# A nanobody against a Rap1a immunity protein domain

An aspartate sits on a helix of the target, a lone negative charge at a site otherwise made mostly of greasy and basic side chains. The target is a Rap1a immunity protein domain-containing protein from Rhodobacterales.

Target: MRKFTLLAALSLALTAGTADARKTYSGTEAAALRCAAILSVVPTAASKVGLISQKDVSLFHLMSGLILTKYVSGNERQKANAFKTVTQRYSSQEHVRDFQTKAKTCLRQFPI

Starting nanobody: EVQLVESGGGLVQAGGSLRLSCVASGIDGDIAAIAWYRQPPGNERDWVATIVLERTTYADSVKGRFTVSRDNAKNTLYLQMNSLEPEDTATYYCWDIFESIWGQGTLVTVSS

Here is the predicted structure of the unmutated complex.
């Protein structure tokens, strides 16, 4: 009975993760994904040129993760796939411009 | 346009205290993400401390001696500097991380 329960739990976890890996986001959740992306990608790039400290990079990554946790539905794989897609959809210049023009609005719209 | 103005610098004896202010003005005058940097004479600009929303980070060299605080009603960020050492002598700048705007700087001189 305990062996069967473990196998069933593992099967459900694998099925849920695989079935839910492709999730499309729109509206407010798509906006949250964009915000999380710019708050992660731009500080990472800035640290490589010495403009921002490593402690600040870690802080912005935490904030990006909190937005994903609080405002984006789905499991970890769905969020990771969507985050990667949003990150790759925009050029480096578009990321930087959006950070400079939208980061404050992001934090007001998605308080953490 | 966002503008940042630092004030409160001056000459102080070692072991003393000083409080710097960074006043933000402009269309989105919120102080959502501000960092303090300092440039010692003849040296490169070093990171001192950062505040993003309610989260603060400090350089190891100032941790426990410097404190960042914010007064949102005045759109002002403060840097409280205690137990000052001659090595703290520098021009101190505030930097709006999201707008990528620097203040003009305020000079702090710590004498022996």

All structures and outcomes here come from a predictive model, and none has been confirmed by experiment. Residues are numbered sequentially along each chain, without an antibody scheme.

That aspartate, D56, starts out hydrogen-bonded to the binder's W47, T50 and T57. Nearby, the binder's I97 and F98 rest on the target's F60 and F99, while binder acids pair with the target's K55, K104 and R108. Each design mutates the best design so far.

## Around the target's D56 and K104

Problem: What does T57L do in CDR2?

Solution: By the model, the design is far less likely to bind. Threonine hydrogen-bonds to the target's D56, which leucine cannot do, and no reliable complex emerges.

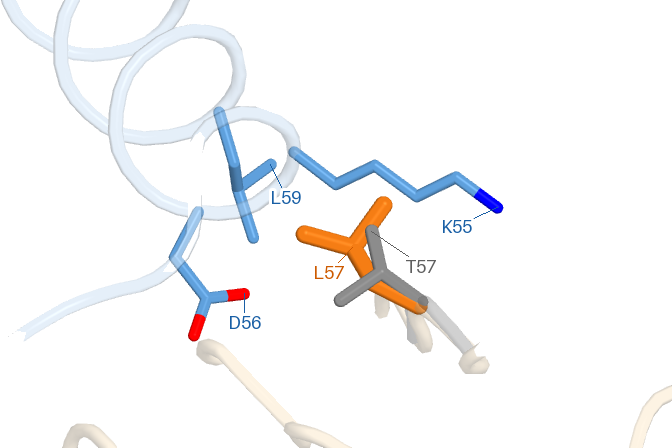
T57L overlaid on the earlier pose near K55, D56 and L59, with the old side chain gray, the new one orange and target residues blue. In every panel, a dashed line is a polar contact in that particular model; the discussion ignores those that don't recur across predictions.

Problem: How does D96W fare in CDR3?

Solution: Predicted binding becomes far less likely. The aspartate only grazes the target's K104, and the variant cannot be placed with confidence. Tryptophan's bulk or the lost negative charge may be responsible.

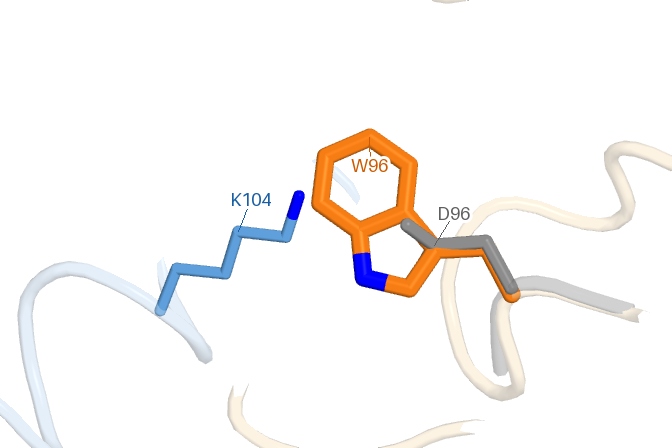
D96W overlaid on the earlier pose beside the target's K104.

Problem: What about A33G/E99S, in CDR1 and CDR3?

Solution: The model finds this pair less likely to bind. Glycine loses alanine's faint contact with the target's F60. Serine gives up the salt bridge to the target's K104 and just brushes Q100. Either loss could matter.

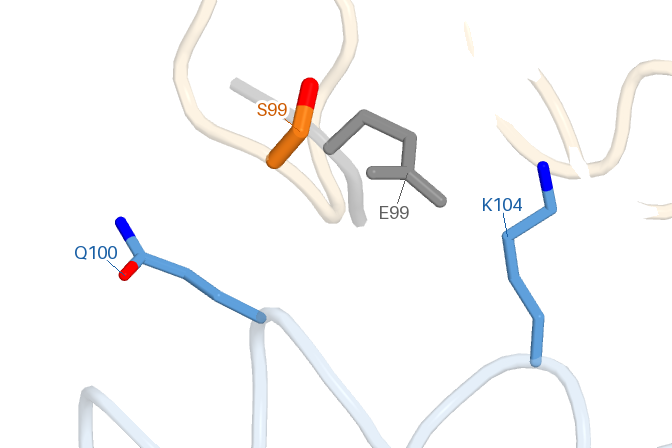
E99S with the target's Q100 and K104.

Problem: What happens with T50H/E99Y, in CDR2 and CDR3?

Solution: Binding is far less likely, by the model. Rings replace a threonine bonded to the target's D56 and a glutamate paired with its K104. The pose becomes uncertain, and blame cannot be divided.

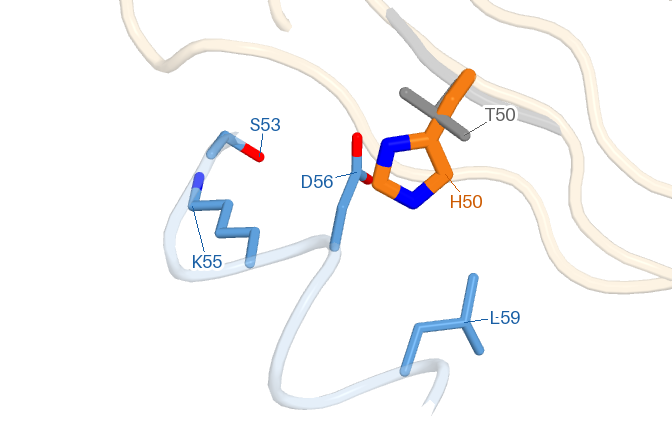
T50H overlaid on the earlier pose near the target's S53, K55, D56 and L59.

Problem: How does T57N compare?

Solution: It too is predicted to be far less likely to bind. Asparagine can donate hydrogen bonds, yet yields no dependable pose. The target's D56 may need threonine's particular reach and shape.

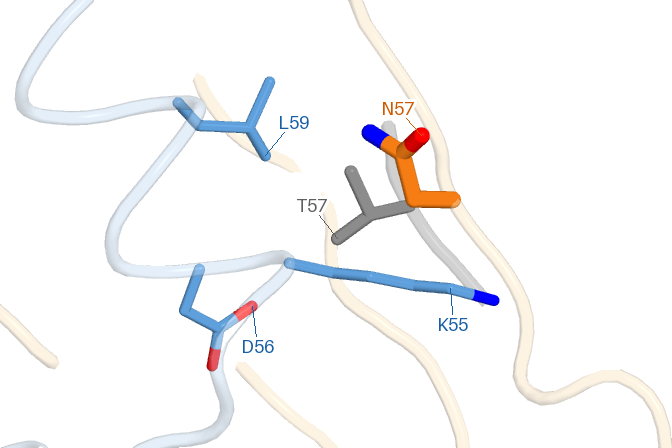
T57N near the target's K55, D56 and L59.

Problem: What follows from E99R in CDR3?

Solution: The modelled chance of binding falls steeply, and the pose is unresolved. Arginine replaces the partner of the target's K104 with a like charge, which plausibly repels it. The starting nanobody remains the best design so far.

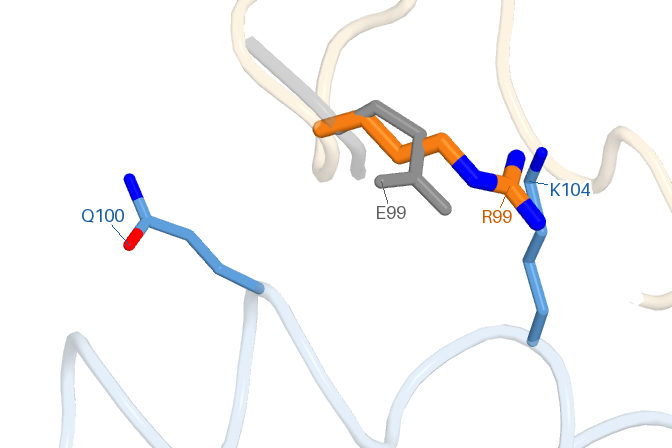
E99R overlaid on the earlier pose near the target's Q100 and K104.

## The binder's three loops

Problem: What does I31L do in CDR1?

Solution: The design is more likely to bind, by the model, and is carried forward. Neither isomer holds a lasting contact here, but the binder's D30 gains a salt bridge to the target's K104. The altered branching may reposition the loop.

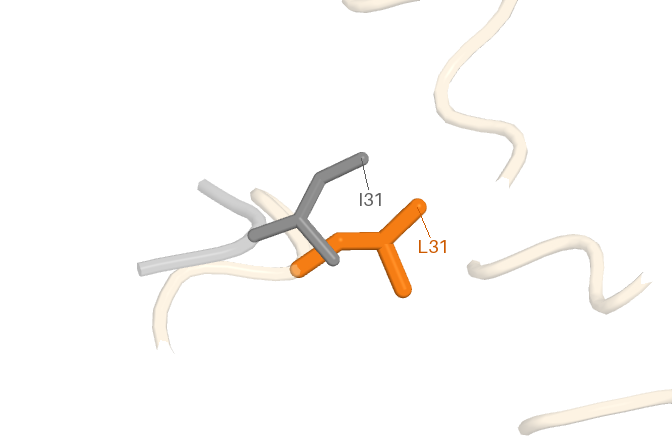
I31L, with no target residue near enough to draw.

Problem: And E54R, in CDR2?

Solution: The model rates binding far less likely. Glutamate has no regular partner, and arginine only skims the target's I112. These contacts do not explain the drop.

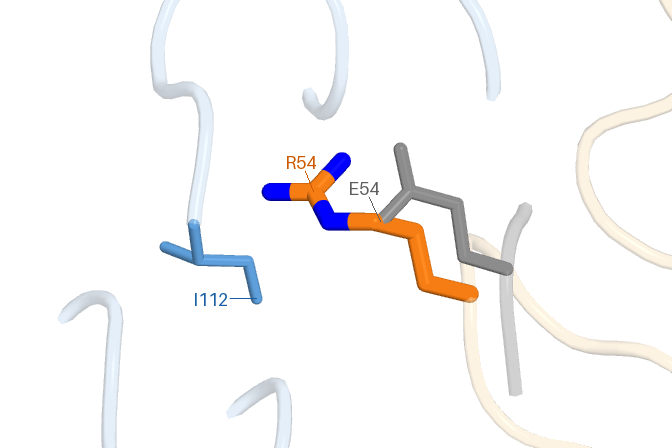
E54R beside the target's I112.

Problem: How does CDR3 respond to D96T/I97G?

Solution: This design is far less likely to bind in the prediction, with no trustworthy pose. D96 by now forms a salt bridge with the target's K104, and I97 covers the target's F60 and F99. The pair removes both the charge and the hydrophobic cover.

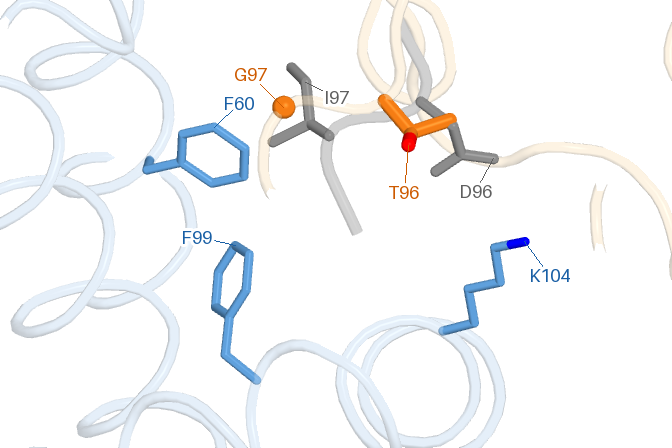
D96T/I97G overlaid on the earlier pose near the target's F60, F99 and K104.

Problem: What comes of R55Y in CDR2?

Solution: Binding becomes more likely, by the model, and Y55 stays. Like arginine, tyrosine lies against the target's L59, but a neutral ring probably suits that greasy surface better. The binder's L53 also gains contact with the target's M63, and the binder's K63 no longer sits near the like-charged K55 of the target.

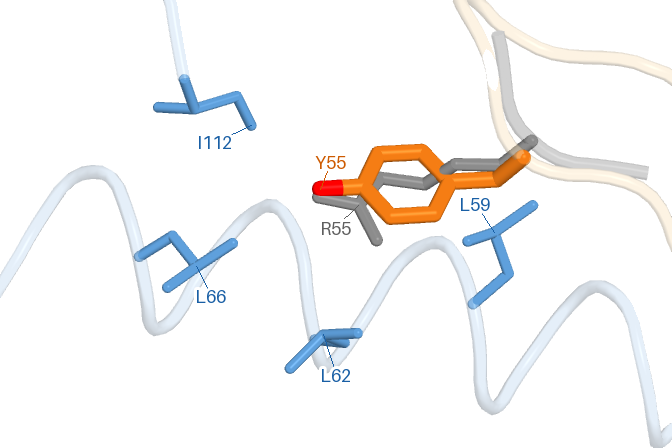
R55Y with the target's L59, L62, L66 and I112.

Problem: What does E54R/E99A do across CDR2 and CDR3?

Solution: The model judges it more likely to bind, making it the best design so far. R54 hydrogen-bonds to the backbone of the target's I112. A99 surrenders the salt bridge to the target's K104 and grazes Q100, while the binder's L53 leaves the target's M63. E54R alone fared badly before, so its value apparently depends on context, perhaps Y55, A99 or both.

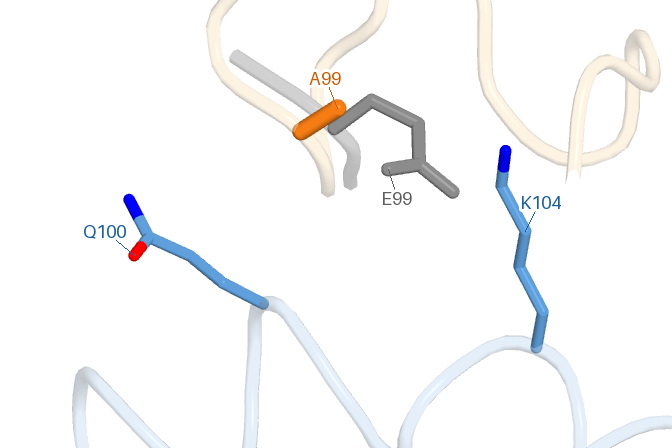
E99A with the target's Q100 and K104.

## The aspartate and the aromatic patch

Problem: What about T57D/F98L, in CDR2 and CDR3?

Solution: The predicted likelihood of binding drops sharply, and no firm pose remains. Aspartate would set a negative charge against the target's D56. Leucine offers less surface than F98, which spans the target's L39, F60, F99, A103, K104 and L107. Either could account for the result.

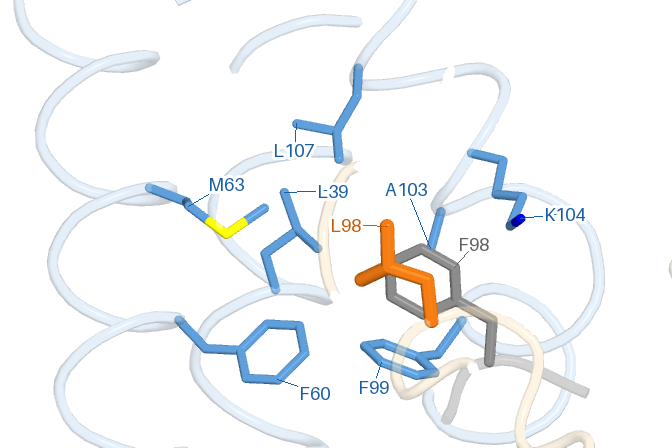
F98L among the target's L39, F60, M63, F99, A103, K104 and L107.

Problem: How does T50F fare in CDR2?

Solution: By the model, it is far less likely to bind, and its placement is uncertain. Threonine nestles against the target's D56 and hydrogen-bonds to it. Phenylalanine has no hydroxyl and, like histidine earlier, may be too large.

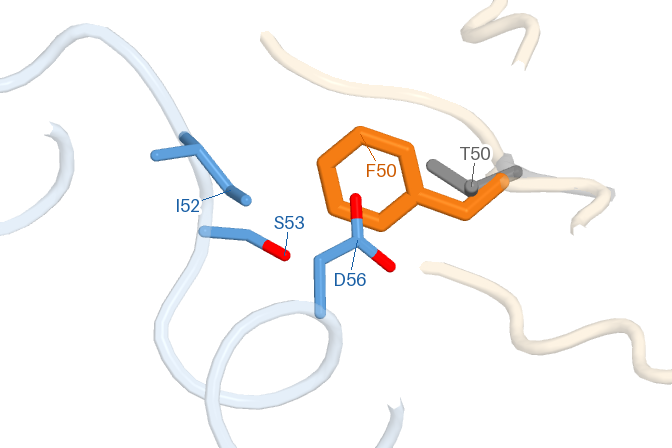
T50F overlaid on the earlier pose near the target's I52, S53 and D56.

## The edge around the target's L107

Problem: What happens with G29A/L53R, in CDR1 and CDR2?

Solution: The pair is more likely to bind, by the model, and both mutations are kept. Position 29 still has no stable contact, and arginine leans on the target's L107 as leucine did. The binder's I27 now meets the target's K104 and its A33 settles on F60, though its D28 loses the salt bridge to R108. CDR1 seems to shift, but neither mutation can be credited alone.

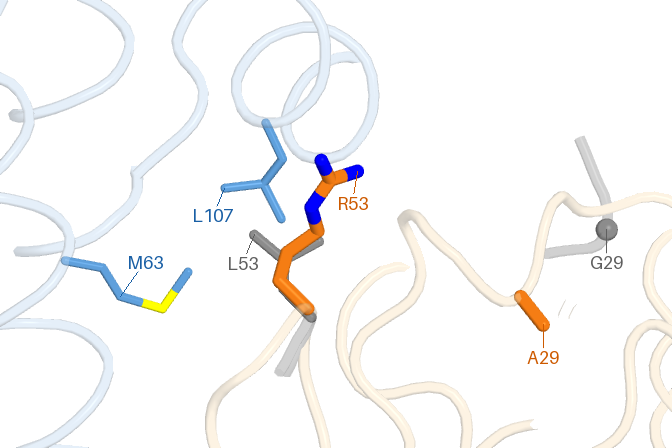
G29A/L53R with the target's M63 and L107.

Problem: What does R53E/R54T do in CDR2?

Solution: The model makes binding less likely. E53 still touches the target's L107, but T54 loses the bond to its I112 backbone. The binder's I27 and L31 lose contact with the target's K104, and L31 with L107 too. New salt bridges from the binder's D30 to the target's K104 and R108 apparently do not compensate.

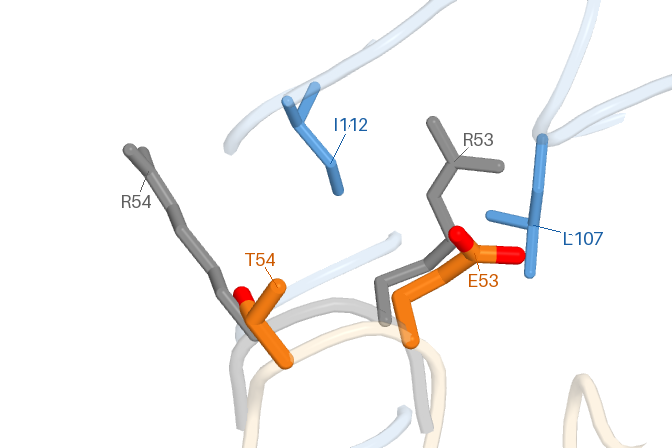
R53E/R54T with the target's L107 and I112.

Problem: What does the reversal L31I do in CDR1?

Solution: The design is about as likely to bind, by the model, so L31 stays. Both isomers now lie against the target's K104, L107 and R108. Leucine's earlier advantage seems to have depended on its surroundings.

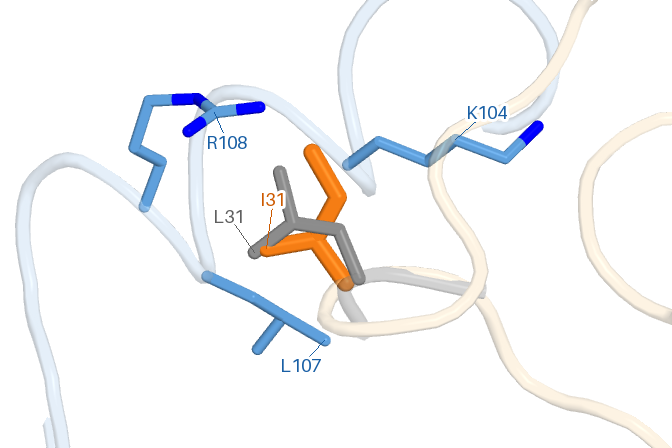
L31I with the target's K104, L107 and R108.

## CDR3 and the base of CDR2

Problem: How does I97K/F98W fare in CDR3?

Solution: Modelled binding is far less likely, with no convincing pose. Both original residues rest on the target's F60 and F99. Lysine would bring a charge onto those rings, and tryptophan may crowd them, but the effects are not separated.

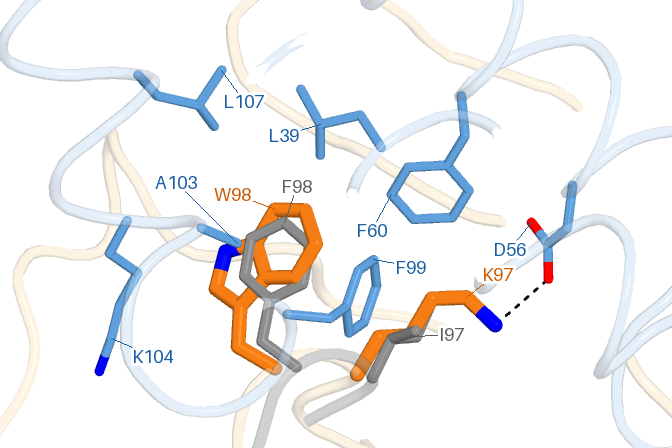
I97K/F98W near the target's L39, D56, F60, F99, A103, K104 and L107.

Problem: What about F98E/A99V in the same loop?

Solution: The model finds it far less likely to bind. E98 forms a salt bridge with the target's K104 but loses L39, F60 and L107, while V99 stays peripheral, like alanine. The binder's W47 and T57 lose their bonds to the target's D56, and I97 leaves the target's F99. Removing the ring probably unsettles the wider interface, though valine may contribute.

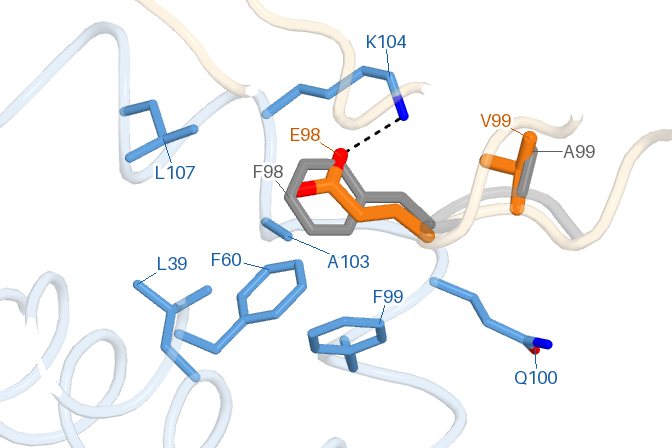
F98E/A99V near the target's L39, F60, F99, Q100, A103, K104 and L107.

Problem: What does Y58W do in CDR2?

Solution: The predicted chance of binding is essentially unchanged, and Y58 is retained. Either residue hydrogen-bonds to the target's K55 through its own backbone, which may be why the ring matters little.

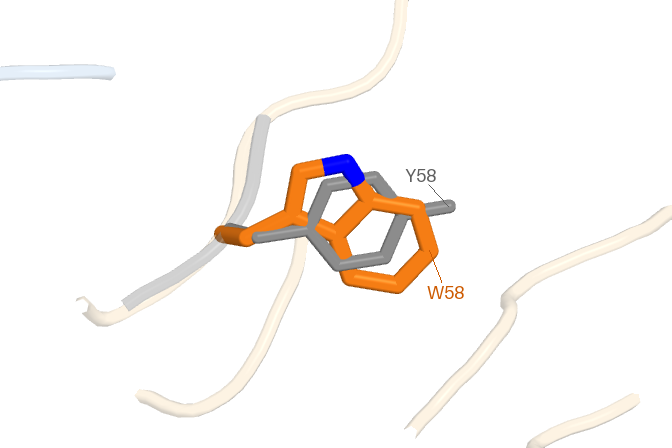
Y58W, with no target residue close enough to show.

## What the target wants

The best design overall carries G29A/I31L/L53R/E54R/R55Y/E99A. By the model, it is far more likely to bind than the start, and its interface is confidently predicted.

Final nanobody: EVQLVESGGGLVQAGGSLRLSCVASGIDADLAAIAWYRQPPGNERDWVATIVRRYTTYADSVKGRFTVSRDNAKNTLYLQMNSLEPEDTATYYCWDIFASIWGQGTLVTVSS

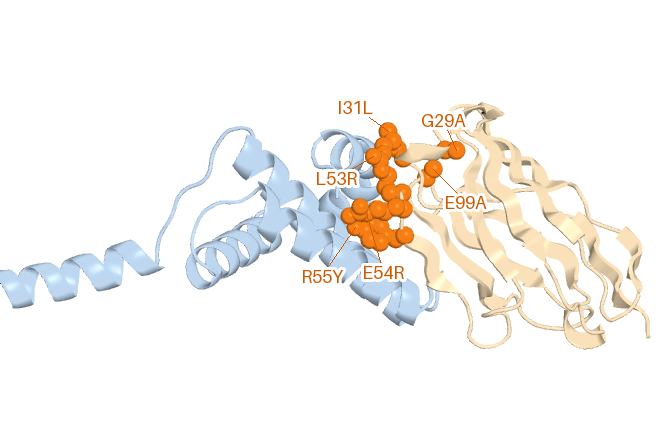
The final complex, with the target pale blue, the binder pale orange and the mutated side chains as orange spheres.

The predictions favor small hydroxyl side chains, the binder's T50 and T57, donating hydrogen bonds to the target's D56 alongside W47. They also favor the binder's hydrophobic I97 and F98 over the target's F60 and F99, although those positions were only changed in paired mutations.

Around this core, the modelled interface uses a neutral ring at binder position 55 against the target's L59 and M63, and leucine or isoleucine at 31 near its L107. The binder's R54 reaches the target's I112 backbone, a choice favored only in combination. The binder's D60 and D96 pair with the target's K55 and K104, and its Y37 and W95 hold the target's L51.

The predictions argue against replacing either threonine, putting charge on the aromatic patch, or placing tryptophan at binder position 96 or arginine at 99. They also warn against trading close hydrophobic contact for salt bridges, since designs that make that exchange are less likely to bind, by the model.